Designing a nanobody against yeast ribosomal protein uS19

A surface rich in lysine, arginine and glutamate is hard to grip, because water already satisfies its charges. This site on small ribosomal subunit protein uS19 of Saccharomyces cerevisiae mixes such residues with nonpolar ones across helices and loops, and a binder must compensate for any polar group it takes out of water. Every structure here is modelled, and every gain, loss or tie in binding is computed rather than measured.

Target sequence: SQAVNAKKRVFKTHSYRGVDLEKLLEMSTEDFVKLAPARVRRRFARGMTSKPAGFMKKLRAAKLAAPENEKPAPVRTHMRNMIIVPEMIGSVVGIYNGKAFNQVEIRPEMLGHYLGEFSITYTPVRHGRAGATTSRFIPLK

Starting nanobody (VHH): QLQLVESGGGLVQAGGSMRLSCAASRNIGNDIMGWHRQAPGKQRELVAKIYSDLPMYADSVKGRFTISRDNTKNTVYLQMNSLKVEDTAVYYCAANRHGSRDIYWGQGTQVTVSS

Here is the predicted structure of the unmutated complex.
Amino acid sequence: SQAVNAKKRVFKTHSYRGVDLEKLLEMSTEDFVKLAPARVRRRFARGMTSKPAGFMKKLRAAKLAAPENEKPAPVRTHMRNMIIVPEMIGSVVGIYNGKAFNQVEIRPEMLGHYLGEFSITYTPVRHGRAGATTSRFIPLK
Amino acid sequence: QLQLVESGGGLVQAGGSMRLSCAASRNIGNDIMGWHRQAPGKQRELVAKIYSDLPMYADSVKGRFTISRDNTKNTVYLQMNSLKVEDTAVYYCAANRHGSRDIYWGQGTQVTVSS
Repeated sequence: SQAVNAKKRVFKTHSYRGVDLEKLLEMSTEDFVKLAPARVRRRFARGMTSKPAGFMKKLRAAKLAAPENEKPAPVRTHMRNMIIVPEMIGSVVGIYNGKAFNQVEIRPEMLGHYLGEFSITYTPVRHGRAGATTSRFIPLK
Repeated sequence: QLQLVESGGGLVQAGGSMRLSCAASRNIGNDIMGWHRQAPGKQRELVAKIYSDLPMYADSVKGRFTISRDNTKNTVYLQMNSLKVEDTAVYYCAANRHGSRDIYWGQGTQVTVSS
């Protein structure tokens, strides 16, 4: 029930690796990376390059320009392999999928994932060609 | 919770300068920090905001006011130069954590600019 919090002592959708959302929002990217799995830590070991840094600056500018009661303006990017960090929560991102930019509001449960996971890659496979190509989905499973 | 304490206000002659400080009770590195002001009989208005290293200013104060922050002291500053009588107001520090819609306010500090 929404009104009873006694049975929901841990809000799983608002935590990342044992740290709740309130603390996550206070973290720097550096502190978040220390909390993250090894693949994320290795990705950040060389620091942020100019492309990710420029993207982050645009996200900050969009948040700064937005009125307090409105979502920030979308920021488009091709960087599907960008790791979602706490600073990005609340931003609106247009994520390229090979054809179009899919607009996504960054939510806490997305932390540590790649941007591209939230914008499915465009696959120009014609519907109606029964069994002609290998499908990623087996319909009768 | 976040507590914000402003200081540095007072009386200043037109054309003068003044620096306001806002001390925060926790790390503010991921917050949008701002200064607002409210003159008697008027609505509270935005003066300046800063997020990370990006400042933004109301048109009425551009070129005269500078917002800055010192994250090692959890403090935000408003340097006010070329003050005008119209700048007379109570100045409030505000914080908005970027993933939250809640705004935290300080108690305010009076700035009075005499001609």

Numbering is sequential along each chain, with no antibody scheme applied. Each trial makes substitutions in the reference, the best design so far, and is compared with it.

1. Binder H98, in CDR3, touches target E87 and hydrogen-bonds to the backbone of target P86. Is the H98->F variant better, worse or the same? About the same, by prediction, so H98 stays. The pose shifts and phenylalanine meets target K63, P72 and G90, while binder R97 loses its salt bridge to target E26. New nonpolar contact may offset the lost polar bonds.

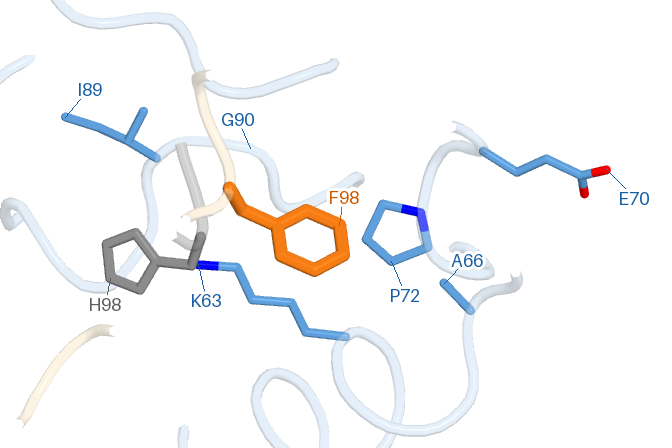
H98->F near target K63, P72 and G90, with the old binder laid onto the new pose, the old side chain gray, the new one orange and target residues blue. Each close-up shows one of several predicted models, with close polar atoms joined by dashes; some don't hold up in repeat predictions, and the text doesn't count them.

2. Binder S52 in CDR2 grazes target R60, and binder G99 in CDR3 has no steady partner. What do S52->F and G99->A together do to complex formation? It is predicted to be favoured, and both enter the reference. In a shifted pose, F52 lies against target R60 and E87, and A99 against target L25 and I89. Both plausibly fill unused space, but this trial cannot divide the credit.

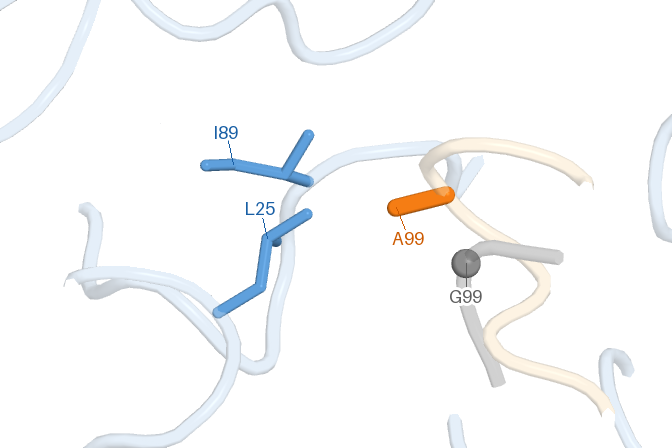
G99->A beside target L25 and I89.

3. Binder H98 now only brushes target K63 and G90. Is this binder improved by H98->F? It appears not; predicted binding hardly changes, and the reference stands. The ring covers target K63, P72 and G90, but binder N30 loses hydrogen bonds to the backbone of target E26 and M27, perhaps cancelling the gain.

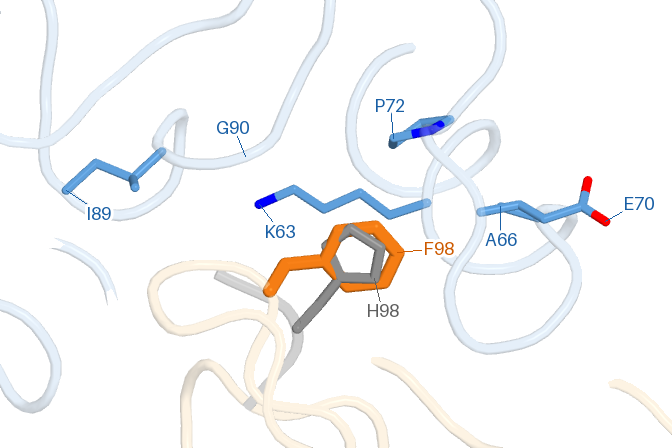
H98->F among target K63, P72 and G90.

4. Binder S100, in CDR3, skims target R9 and V10. How does S100->W affect affinity? No clear effect is predicted, so serine stays. The pose moves and tryptophan reaches target I89, G90 and P108, while binder I32 and K49 stop packing against target L64. The large ring seems to trade one patch for another.

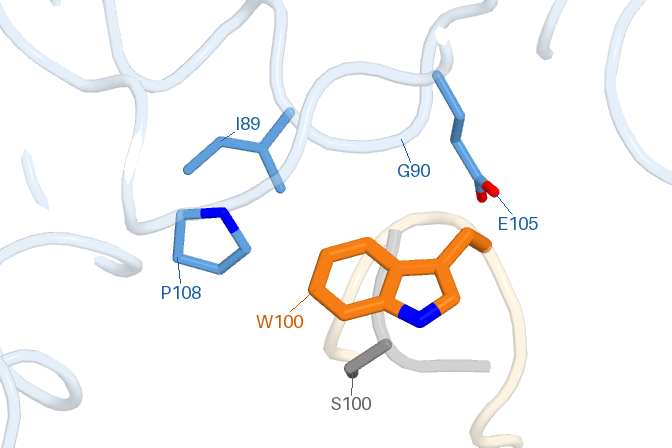
S100->W with target I89, G90, E105 and P108, the old binder laid onto the new pose.

5. Binder M56, in CDR2, rests on target L64 and A65. Does M56->F make binding better, worse or the same? Much the same in the model, and methionine is retained. Phenylalanine keeps target L64 but not A65, suggesting that a rigid ring suits this helix no better than a flexible chain.

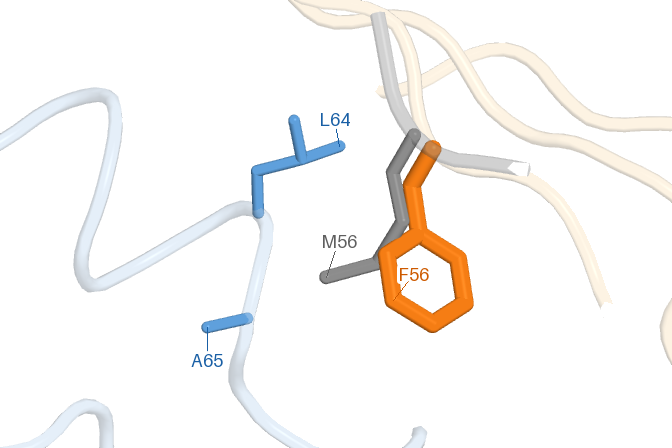
M56->F beside target L64 and A65.

6. With binder H98 still loosely touching target K63 and G90, what does H98->N do to complex formation? It is predicted to leave it essentially unaffected, and is not kept. The pose shifts and asparagine hydrogen-bonds to target K63, while binder I32 leaves target L64. The new bond may be worth little more than the bonds to water it replaces.

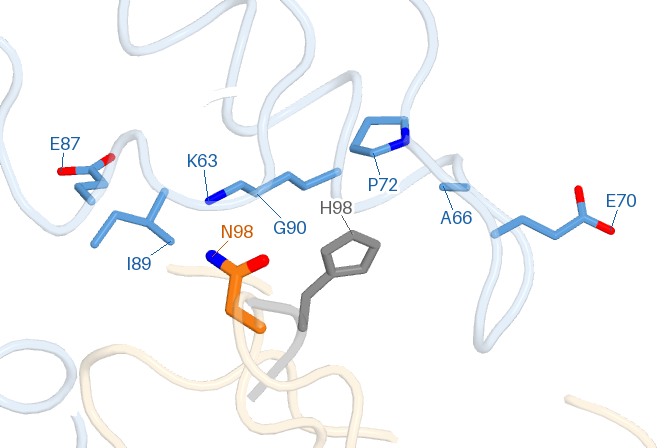
H98->N near target K63, P72, E87 and G90.

7. Is the binder improved by H98->W, which replaces the same light contact with target K63 and G90? Apparently not; computed binding is about level, and H98 remains. Tryptophan spans target K63, P72 and G90 and bonds to the G90 backbone, while binder N30 loses its bond to target E26. In this reference, position 98 seems to accept very different sizes without preference.

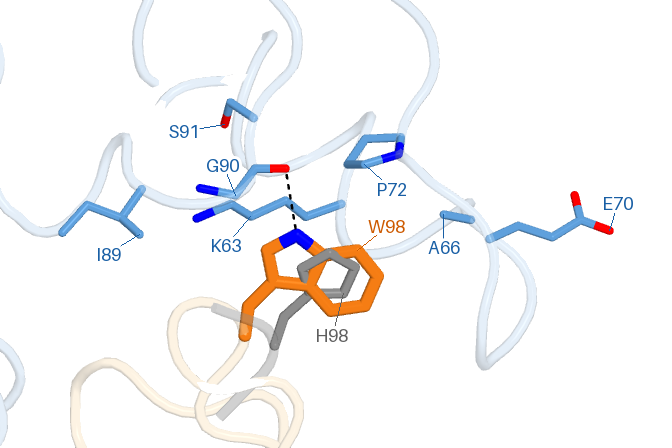
H98->W among target K63, P72, G90 and S91.

8. Binder L54, in CDR2, leans on target R60 and A61. What is the effect of L54->K on affinity? None is discernible in the prediction, and leucine stays. In a shifted pose, lysine merely grazes target L64, and binder R26 and N30 lose polar bonds to target E26. The contacts do not explain why these losses cost so little.

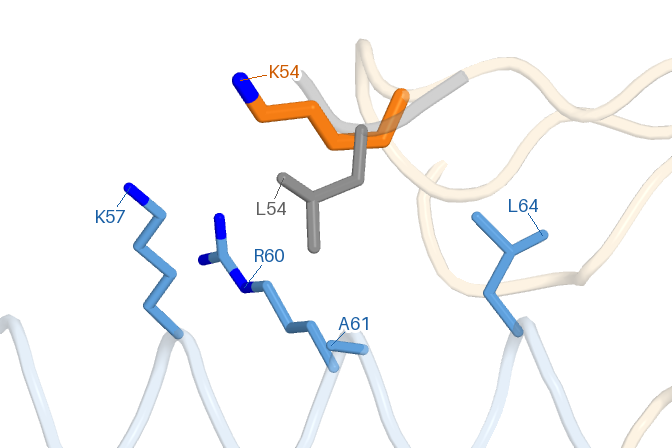
L54->K near target K57, R60, A61 and L64.

9. Binder N96, in CDR3, only just reaches target E68. Is the N96->H variant better, worse or the same? Better, by prediction, and H96 joins the reference. Histidine settles against target E68, the pose shifts, and binder H98 gains a hydrogen bond to the backbone of target K63. The larger polar ring probably closes a gap and helps seat the loop.

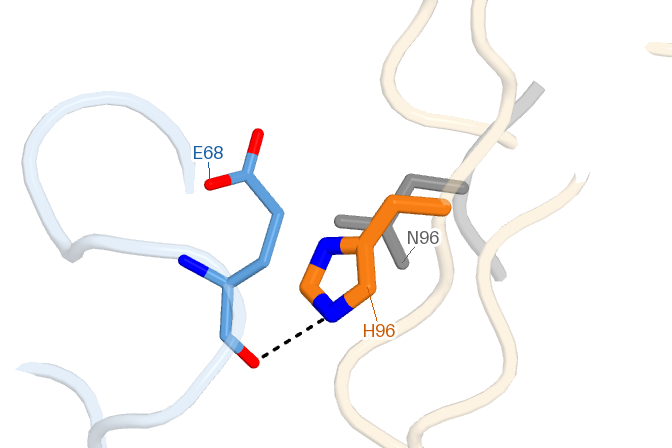
N96->H beside target E68.

10. Binder R26 in CDR1 brushes target E26, while binder R97 in CDR3 touches target L25 and forms a salt bridge with target E22. What do R26->Y and R97->N do to complex formation? It is predicted to be disfavoured, so both arginines stay. The pose changes: Y26 hydrogen-bonds to target R9, N97 meets target R9 and F11, and binder F52 leaves target E87. Removing positive charge beside an acidic helix is a plausible cause, though neither substitution is isolated.

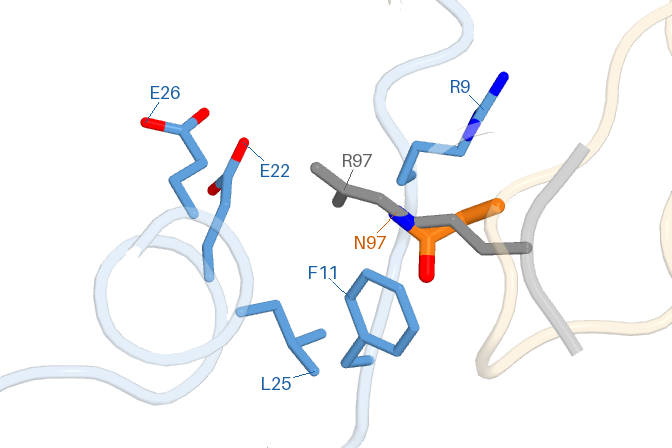
R97->N with target R9, F11, E22, L25 and E26.

11. Binder H98 now hydrogen-bonds to the backbone of target K63 and E70 and nestles among K63, A66 and P72. Is this binder improved by H98->F? It appears not; predicted binding worsens, and the reference holds. Phenylalanine touches target K63, P72 and G90 but cannot make those bonds. Binder H96 also leaves target E68, and binder N30 loses backbone bonds. Histidine's polar atoms seem to matter in this arrangement, although the losses elsewhere may contribute.

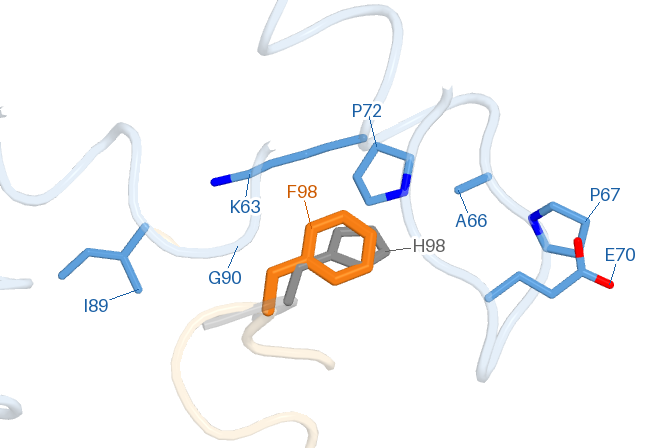
H98->F near target K63, A66, E70 and P72.

12. Binder D102, in CDR3, has no lasting target contact. How does D102->L affect affinity? Predicted affinity is about unchanged, and aspartate stays. Leucine finds target K8 and V10, but binder R101 comes close to the like charge of target K71. Repulsion may cancel the gain, or these outlying contacts may be worth little.

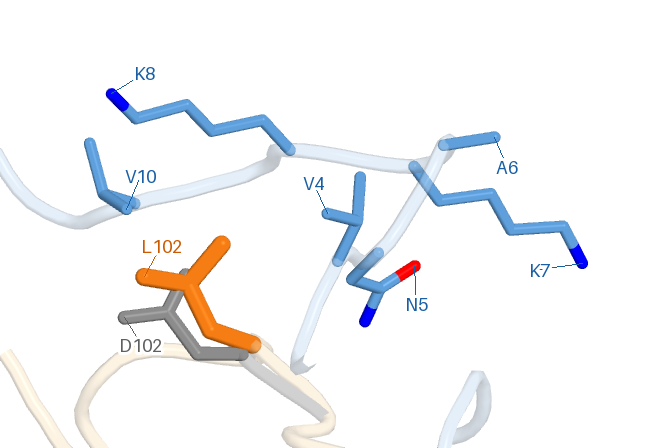
D102->L along target V4 to K8 and V10.

13. Binder A99 sits against target L25 and I89. Is the A99->G variant better, worse or the same? Worse, in the model, so alanine is kept. Glycine forms a backbone hydrogen bond with target I89 but gives up the side-chain packing, and binder H96 loses target E68. This reversal supports a contribution from alanine itself, whose methyl group likely fills a nonpolar space and may stiffen the loop.

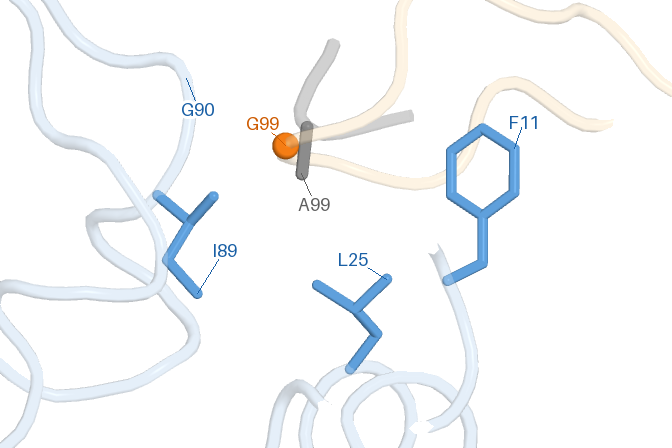
A99->G among target F11, L25, I89 and G90.

14. Binder R101, in CDR3, forms a salt bridge with target E105. What does R101->Y do to complex formation? It is expected to leave it about unaffected, and arginine remains. Tyrosine lies against target K8, R9, N69 and E70, while binder A99 loses target I89. Broader contact may roughly repay the lost charge pair.

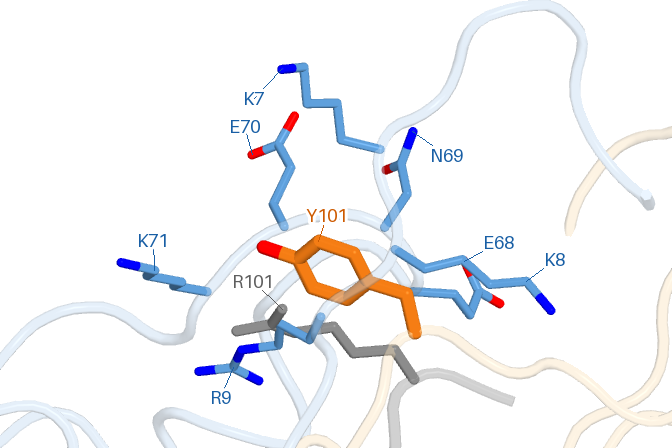
R101->Y near target K8, R9, N69 and E70.

15. Binder N30 in CDR1 hydrogen-bonds to the backbone of target L25, E26 and M27, and binder I103 in CDR3 touches target E68. Is the binder improved by N30->I with I103->H? It appears not; computed binding weakens, and neither is kept. I30 touches target L25 and E26 without bonding, H103 bonds to target E68 and N69, and binder H96 loses target E68. Isoleucine's inability to satisfy the backbone is a likely cost, but either substitution could be responsible.

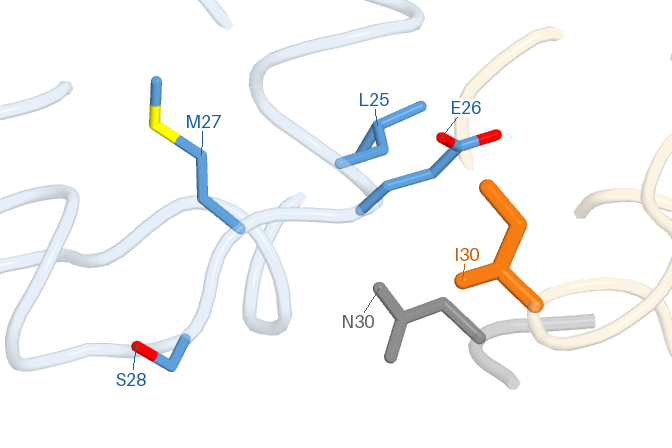
N30->I beside target L25, E26, M27 and S28.

16. Binder G29, in CDR1, makes no consistent contact with the target. What is the effect of G29->R on affinity? Predicted affinity increases, and R29 enters the reference. Arginine hydrogen-bonds to the backbone of target E26 and stretches along M27 and S28, while binder N27 gains contact with target E26. With no new salt bridge seen, reach and hydrogen bonding are the likelier explanation.

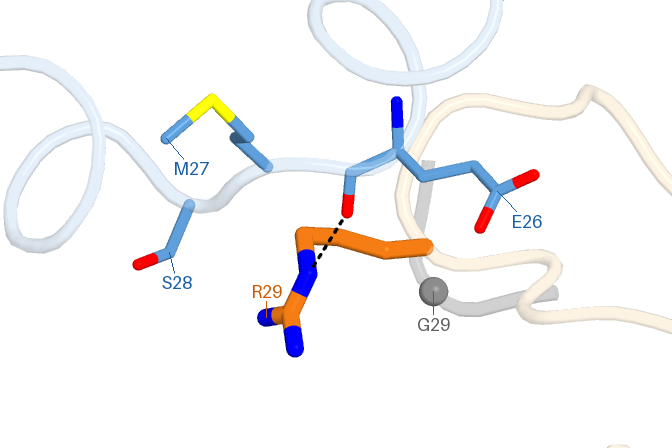
G29->R beside target E26, M27 and S28.

17. Binder H98 now contacts target K63, P72 and G90, bonding to the backbone of K63 but no longer E70. Is the H98->F variant better, worse or the same? About the same, by prediction, so histidine stays. Phenylalanine keeps those neighbours and adds target A66, while binder A99 loses target L25 and I89. The contrast with trial 11 may arise because there is no bond to target E70 to lose, and binder H96 keeps its contact.

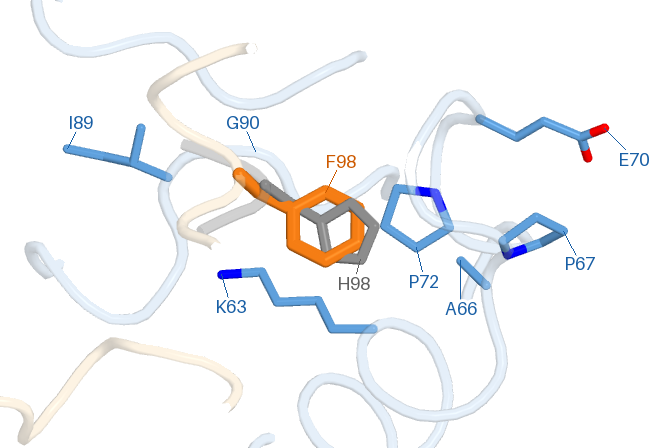
H98->F among target K63, A66, P72 and G90.

The best design is the reference from trial 16. It carries G29->R, S52->F, N96->H and G99->A, and is predicted to bind far better than the start, with a confidently modelled interface.

Final sequence: QLQLVESGGGLVQAGGSMRLSCAASRNIRNDIMGWHRQAPGKQRELVAKIYFDLPMYADSVKGRFTISRDNTKNTVYLQMNSLKVEDTAVYYCAAHRHASRDIYWGQGTQVTVSS

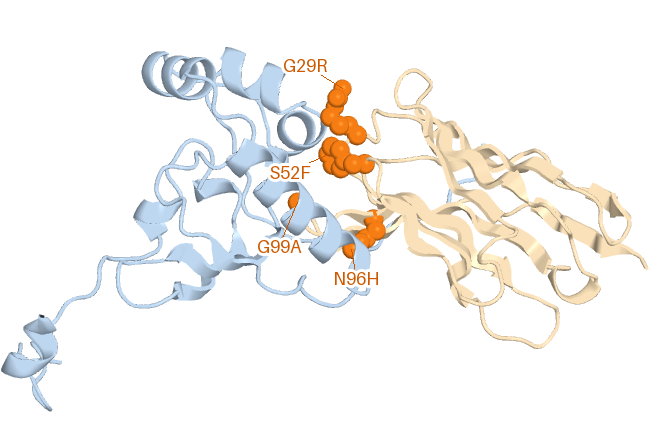
The whole final complex, with the target pale blue, the binder pale orange and side chains that differ from the start as orange spheres.

What does this target want from a binder? In CDR1, the predictions favour side chains that donate hydrogen bonds to the target backbone from L25 to M27, as binder R29 and N30 do. Along the target helix from R60 to A65, the modelled interface rests on nonpolar and aromatic binder residues I32, Y51, F52, L54 and M56, with binder K49 bonding to the backbone. F52 is never tested alone, and positions 54 and 56 each tolerate the alternative tried.

In CDR3, the predictions favour histidine at 96 against target E68 and alanine over glycine at 99 against target L25 and I89. Histidine at 98 is often replaceable but never bettered, and nonpolar or aromatic replacements at 100 to 102 bring no clear gain. The predictions argue against glycine at 99, against removing binder R26 and R97 together, and against pairing N30->I with I103->H. Above all, they favour filling gaps while the existing contacts stay in place.